The target is the CBM20 domain of 4-alpha-glucanotransferase DPE2 from rice (Oryza sativa subsp. japonica). The site consists mostly of beta strands, together with an adjoining loop.

Target sequence: KKSLNTVTLVFKLPYYTQWGQSLLIAGSEPALGSWNVKQGLSLSPVHQGNELIWSGRVSVATGFTCQYNYYVVDDNKNVLRSESGEKRKLVLPEGVQDGDVVEIRDWWQ

Starting nanobody (VHH): EVQLVESGGGVVQPGGSLRLSCAASGFTFSEYDLYWYRQAAGIERELIASIDTGGNTDYADSVKGRFTISRDNSENTMYLQMNSLRAEDTGLYYCVKWRVIGRFILKGRTVWGQGTLVTVSS

Modelled complex:
Amino acid sequence: KKSLNTVTLVFKLPYYTQWGQSLLIAGSEPALGSWNVKQGLSLSPVHQGNELIWSGRVSVATGFTCQYNYYVVDDNKNVLRSESGEKRKLVLPEGVQDGDVVEIRDWWQ
Amino acid sequence: EVQLVESGGGVVQPGGSLRLSCAASGFTFSEYDLYWYRQAAGIERELIASIDTGGNTDYADSVKGRFTISRDNSENTMYLQMNSLRAEDTGLYYCVKWRVIGRFILKGRTVWGQGTLVTVSS
């Protein structure tokens, strides 16, 4: 059985891409590549009605906190576009327990 | 204990109607957003309808205009009225609740119940 005190994060981002482009997350913690885009979390697209929703999941400790951003990349993970401004800050809400799934709804900045 | 129990499924011809019920207990029903999912054989569960604490609804394109979600907080029950049913609507239907805090949806460890089976066949 897996260790205690973990949660699953599910990132969701609506974003329209051109063919050959995809989304990923890079962030401060090793689970998000320690800011190395090539080691970041690759997202998968899902069409939902008229929207293209990019999603990815990762398991982290219940006390997890980080900074992160979304990146548009090509097939070789070269960065084509990155979010502007300050890096996003992730602090999980109170009441998150071991084994929980936390969906994080973001919008491109 | 927290329970959500689905009922109202059955066999119906194309173009027919069914009303599903989701009876809830063990939590303060009026404080939660509620959702209907369905699952056809061999396919991942699909979110088809939602209703928030204020009564605002949303629907998957595949059911929009044909299905209506509603809730009765006095009876701790959510409903799904399904009209103009099609063969593609066949599947197990599940109700679930999620807690929403800003941009976060706290799904917890969801134990899916038995669901209620809807079969649309001629």

All structures and shifts in binding described here come from computation, not experiment. Residues are numbered sequentially along each chain, not by an antibody scheme.

At the start, the binder's CDR3 loop pairs its backbone with the target strand carrying Val101, Glu103 and Arg105. Each step makes one or more swaps in the incumbent, the best design so far.

## Step 1: CDR2 and CDR3

What follows from Gly54Asp, Asp58Tyr, Trp98Tyr and Ile105Val? Of these binder residues, only Ile105 has steady contacts, pairing backbones with target Glu103 and resting against Glu103 and Arg105.

Predicted binding is about the same, and the incumbent stays. The smaller valine keeps the backbone bond and touches target Arg105, which probably suffices. The other three still make no lasting contact.

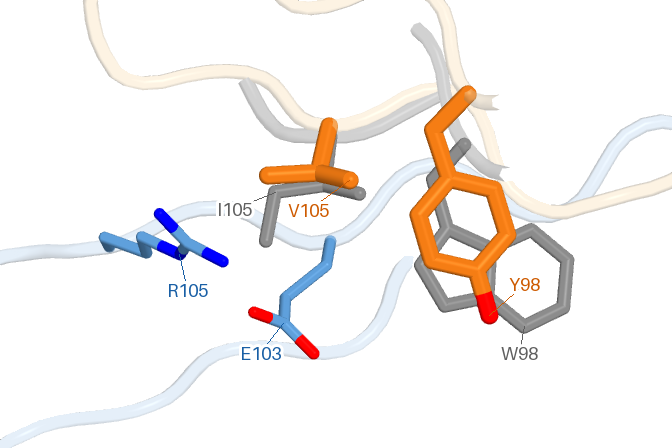
Ile105Val and Trp98Tyr with target Glu103 and Arg105, showing old side chains in gray, new ones in orange and target residues in blue. Dashes in these pictures mark polar contacts in a single prediction; the text follows the consensus of the predictions, so the two can differ.

## Step 2: Two charges

Can the binder take Asp33Asn with Lys107Leu? Asp33 has no steady partner, while Lys107 lies against target Val101, pairs backbones with it and forms a salt bridge to target Glu103.

The pair is expected to hurt and is dropped. The complex cannot be modelled reliably. Losing the salt bridge may contribute, but neither swap can be blamed alone.

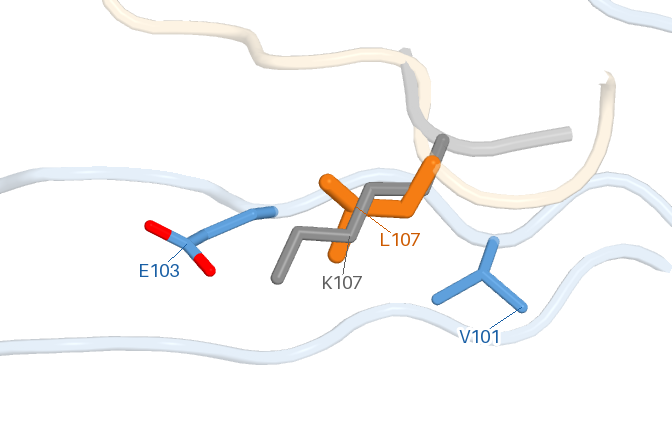
Lys107Leu with target Val101 and Glu103.

## Step 3: Position 58

What does Asp58Tyr do by itself, given that this CDR2 aspartate has no regular target contact?

It is expected to make little difference and is not kept. The tyrosine finds no stable partner either, which likely explains the result.

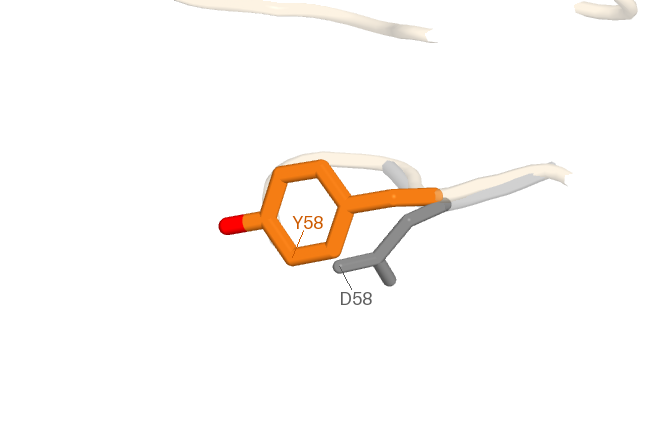
Asp58Tyr, with the old binder laid onto the new pose and no target residue near enough to draw.

## Step 4: All three loops

What if Glu31Asp and Asp33Glu accompany Asp58Tyr and Ile105Val? Among the old residues, only Ile105 engages the target, at Glu103 and Arg105.

This is a better predicted binder, and all four swaps enter the incumbent. Binder Glu33 forms a salt bridge with target Arg105, and the tyrosine settles against target Gln48. Valine preserves the isoleucine's contacts, while binder Asp31 has none. Glutamate's extra methylene plausibly brings its charge within reach, though this step cannot apportion credit.

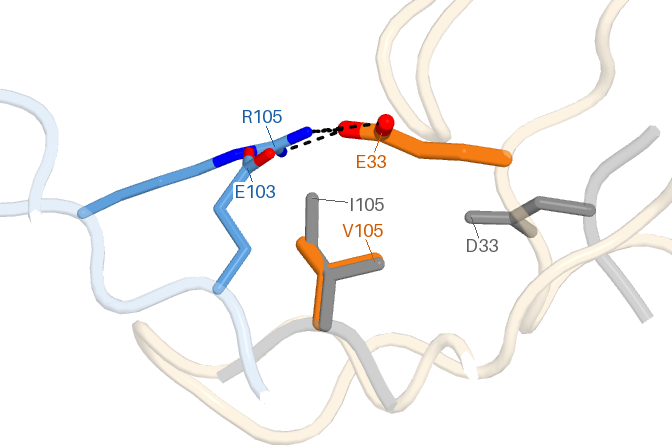
Ile105Val and Asp33Glu with target Glu103 and Arg105.

## Step 5: Charge along CDR3

How do Tyr58Leu, Arg103Glu, Lys107Ile and Gly108His fare? Binder Arg103 hydrogen-bonds to target Tyr68 and the backbones of Lys89 and Arg105, and forms a salt bridge with target Asp106, despite the target's positive Arg88 nearby. The tyrosine meets target Gln48, the lysine holds target Val101 and Glu103, and the glycine only grazes the surface.

They are expected to hurt badly and are discarded. No dependable pose emerges. Repulsion between the new glutamate and target Asp106 is one possible cause.

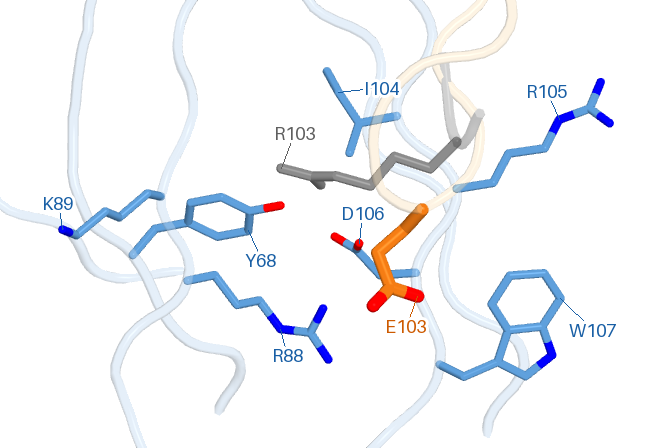
Arg103Glu with target residues including Tyr68, Arg88, Lys89 and Asp106.

## Step 6: Glutamine and histidine

What about Tyr58Gln with Arg103His, replacing the ring against target Gln48 and the arginine that reaches target Tyr68, Lys89, Arg105 and Asp106?

Predicted binding hardly moves, so the incumbent stands. Glutamine hydrogen-bonds to target Gln48, and histidine to target Asp106 and the Arg105 backbone. These bonds, with new framework contacts at target His47 and Gly49, may offset the lost salt bridge.

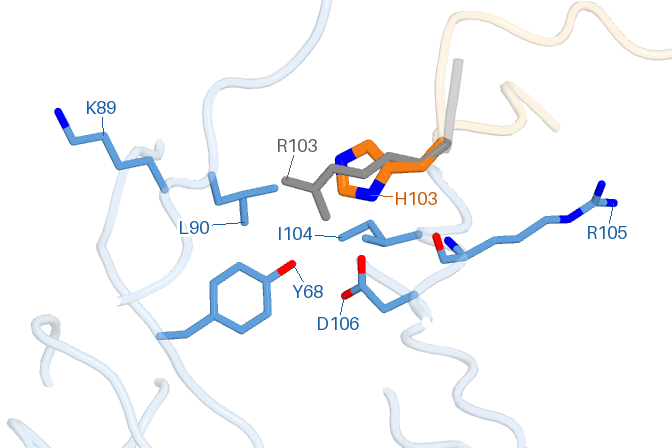
Arg103His with target residues including Tyr68, Arg105 and Asp106.

## Step 7: Position 106

Binder Leu106 rests on target Pro93 and Val102. Does moving its branch point with Leu106Ile matter?

The swap is expected to help slightly and is carried forward. Isoleucine keeps both contacts and adds target Val96, suggesting a marginally closer fit to this hydrophobic patch in this design.

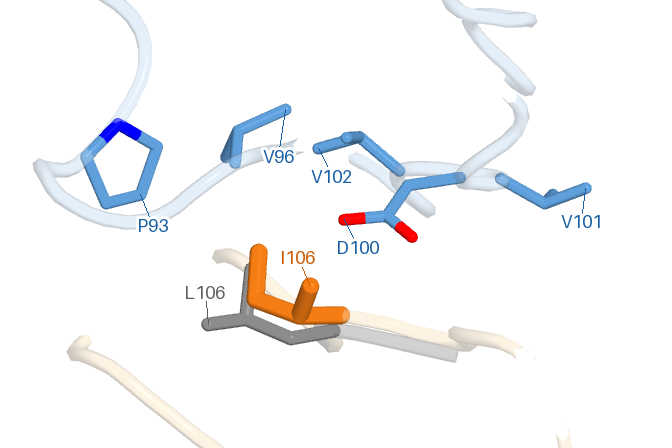
Leu106Ile with target residues including Pro93, Val96 and Val102.

## Step 8: Position 33

What happens when Glu33Asp shortens the binder's acid that pairs with target Arg105?

The result is a poorer predicted binder, so glutamate stays. Aspartate has the same charge but makes no steady contact. This lone swap suggests that the salt bridge matters and needs the longer side chain.

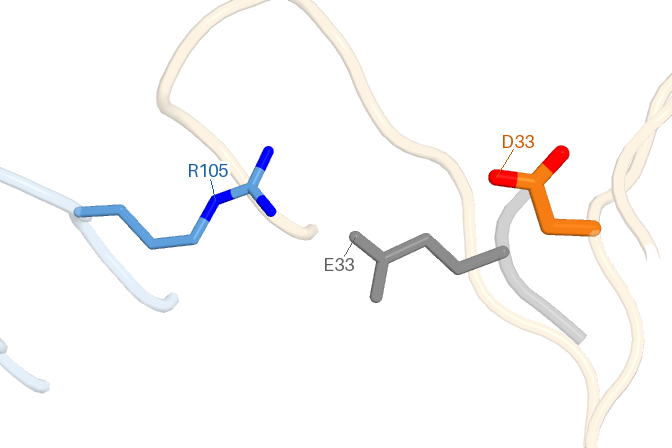
Glu33Asp with target Arg105.

## Step 9: Positions 52 and 98

Neither Asp52 nor Trp98 of the binder touches the target consistently. What comes of Asp52Thr with Trp98Tyr?

Together they are expected to help slightly, and both join the incumbent. The new residues also lack steady partners, so the contacts do not explain the gain.

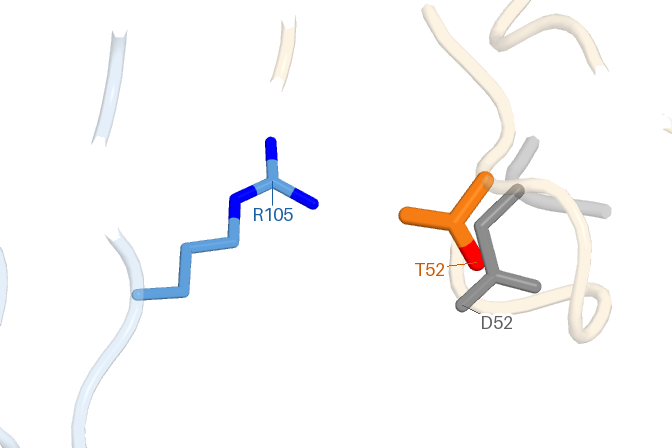
Asp52Thr with target Arg105.

## Step 10: Positions 107 and 108

Lys107Ile with Gly108Arg moves a positive charge along the binder. With the lysine holding target Val101 and Glu103, and the glycine brushing target Asp100, what is the effect?

The trade is predicted to be roughly neutral and is not adopted. Isoleucine keeps the contacts with target Val101 but loses the salt bridge. Arginine forms another with target Asp100, touches target Gln97 and hydrogen-bonds to the target's Gly95 backbone, perhaps compensating.

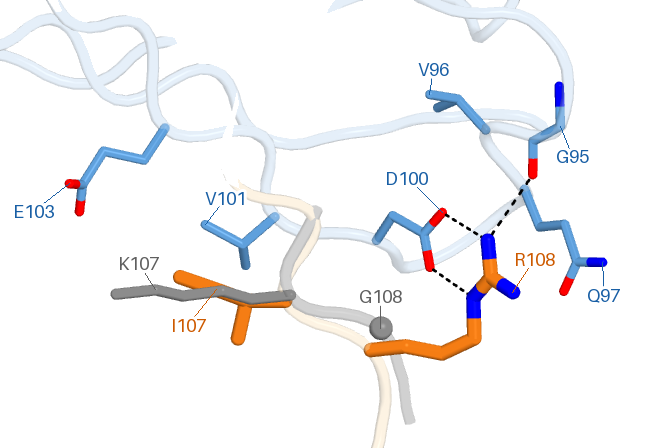
Lys107Ile and Gly108Arg with target residues including Gly95, Gln97, Asp100 and Glu103.

## Step 11: Four scattered positions

How does the binder respond to Ser30Thr, Asn56Ser, Ile106Leu and Arg109Pro? The first two positions lack steady contacts. The isoleucine now sits on target Pro93 and Val102, and the arginine skims target Asp98 and Asp100.

A better predicted binder results and becomes the incumbent. Threonine and serine remain unengaged, leucine touches only target Val102, and proline just reaches target Asp100. These contacts do not account for the gain. Proline might stiffen CDR3, but its effect is not isolated.

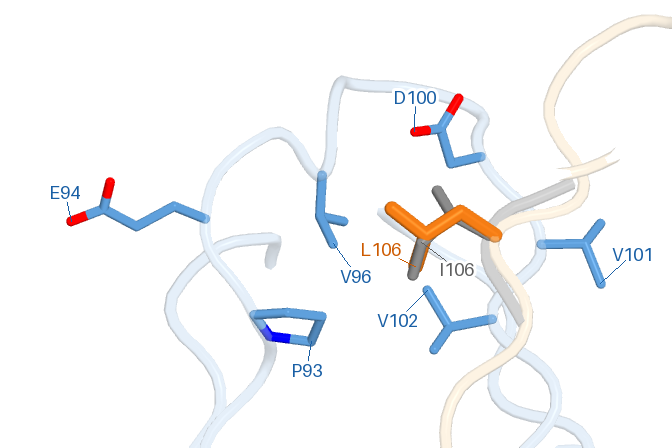
Ile106Leu with target residues including Pro93, Val96 and Val102.

## Step 12: Charges and rings

What do Glu33Gln, Tyr35Ala, Tyr58Arg and Arg103Tyr do together? Binder Glu33 pairs with target Arg105, which binder Tyr35 lightly touches. Binder Tyr58 meets target Gln48, and the arginine holds its network around target Asp106.

This far poorer predicted binder is set aside. Its placement on the target is uncertain. Removing two salt bridges at once could be responsible, though any of the swaps may contribute.

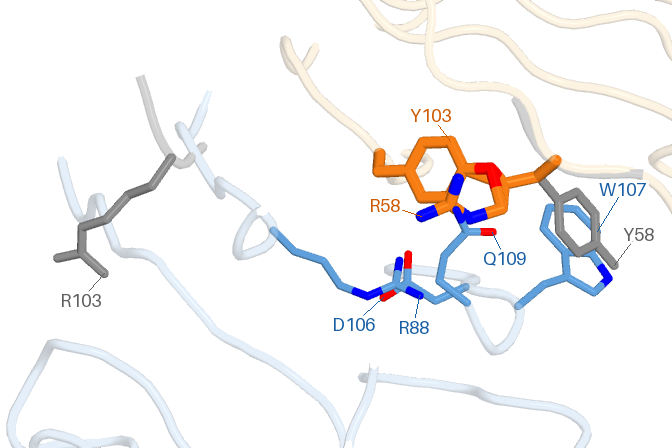
Arg103Tyr and Tyr58Arg with target Arg88, Asp106, Trp107 and Gln109, the old binder overlaid on the new pose.

## Step 13: Positions 103 and 107

Binder Arg103 and Lys107 form salt bridges with target Asp106 and Glu103, respectively. Where do Arg103Asp and Lys107Arg lead?

They are expected to hurt severely, and the incumbent remains. The modelling yields no trustworthy arrangement. Since position 107 stays positive, the acid at 103 is the likelier culprit, echoing step 5, although neither step tests it alone.

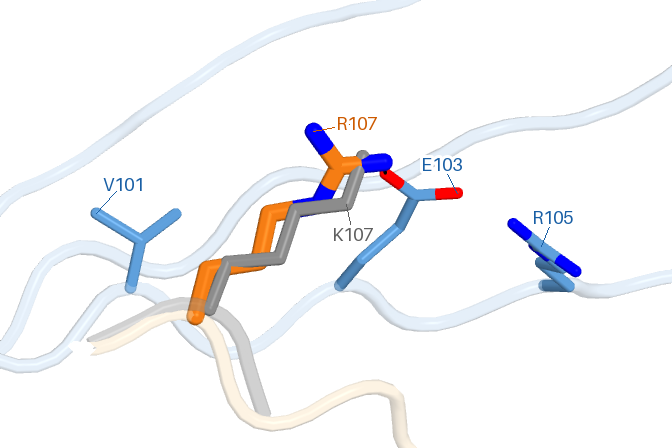
Lys107Arg with target Val101, Glu103 and Arg105.

## Step 14: Positions 33 and 108

What of Glu33Asn with Gly108Asp? The glutamate bridges to target Arg105, while the glycine makes glancing contact with target Asp100 and Val101.

The variant is a poorer predicted binder and is rejected. Asparagine finds no steady partner, aspartate only brushes target Asp100, and binder Tyr58 leaves target Gln48. The lost salt bridge probably matters, as in step 8, and the neighboring acids may also repel.

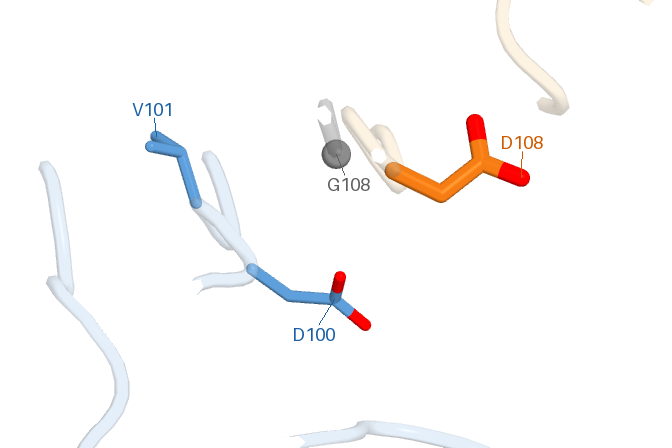
Gly108Asp with target Asp100 and Val101.

## Step 15: An amide at 58

How does Tyr58Asn compare with the binder's aromatic ring against target Gln48?

It is a comparable predicted binder, so tyrosine is retained. Asparagine scarcely reaches that glutamine, while binder Leu106 gains contact with target Pro93 and Val96. The ring appears dispensable.

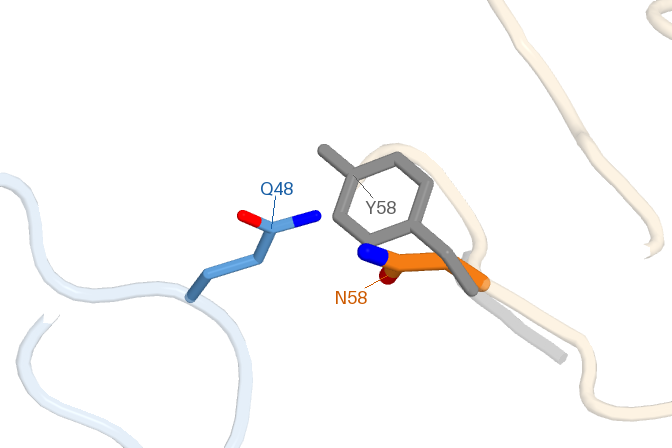
Tyr58Asn with target Gln48.

## Step 16: The middle of CDR3

What results from Arg103Met, Phe104Lys, Val105Trp and Leu106Val? Beside the arginine's polar network, binder Phe104 nestles among target Leu90, Pro93, Val102 and Ile104. The valine pairs backbones with target Glu103 and touches target Arg105, and the leucine meets target Val102.

The set is expected to hurt greatly and is not kept. The binder adopts a different pose, with methionine on target Pro93, tryptophan on target Glu103, and the other two unengaged. A charged lysine probably suits the hydrophobic patch poorly, but the four effects cannot be separated.

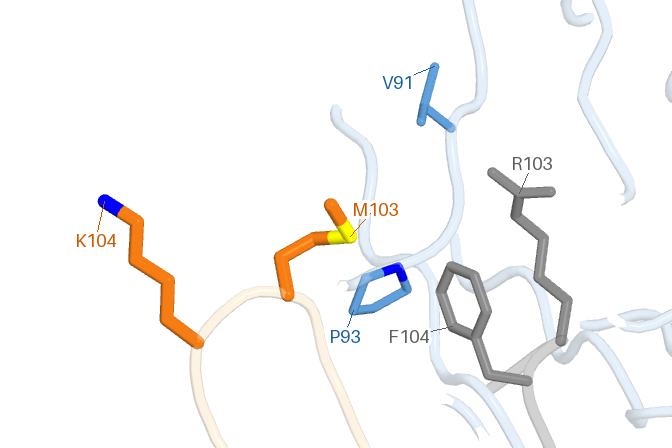
Arg103Met and Phe104Lys with target Val91 and Pro93, the old binder superimposed on the new pose.

## What the target favors

The best design overall comes from step 11: EVQLVESGGGVVQPGGSLRLSCAASGFTFTDYELYWYRQAAGIERELIASITTGGSTYYADSVKGRFTISRDNSENTMYLQMNSLRAEDTGLYYCVKYRVIGRFVLKGPTVWGQGTLVTVSS

It carries Ser30Thr, Glu31Asp, Asp33Glu, Asp52Thr, Asn56Ser, Asp58Tyr, Trp98Tyr, Ile105Val and Arg109Pro. It is a far better predicted binder than the start, with moderate confidence in its modelled interface.

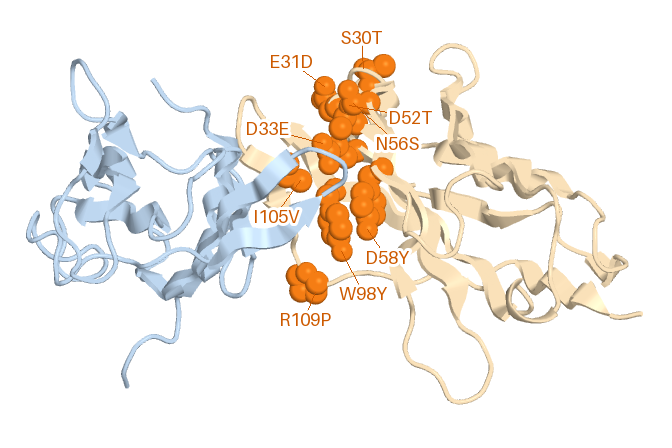
The final complex, with the target in pale blue, the binder in pale orange and side chains changed from the start as orange spheres.

The predictions favor a CDR3 that pairs with the target's strand through the backbones of binder positions 103, 105 and 107. Between these, phenylalanine at 104 and leucine or isoleucine at 106 cover the hydrophobic patch around target Val102. Either valine or isoleucine serves at 105.

Around this core, they favor complementary charges: binder Glu33 with target Arg105, binder Arg103 with target Asp106, and binder Lys107 with target Glu103. The glutamate has the clearest individual support. Histidine at 103 and isoleucine at 107 are each tolerated alongside another swap, and position 58 is permissive.

They disfavor aspartate in place of the binder's Glu33. On the evidence of combined swaps, they also disfavor a neutral amide there, an acid at binder position 103, and wholesale replacement of positions 103 to 106.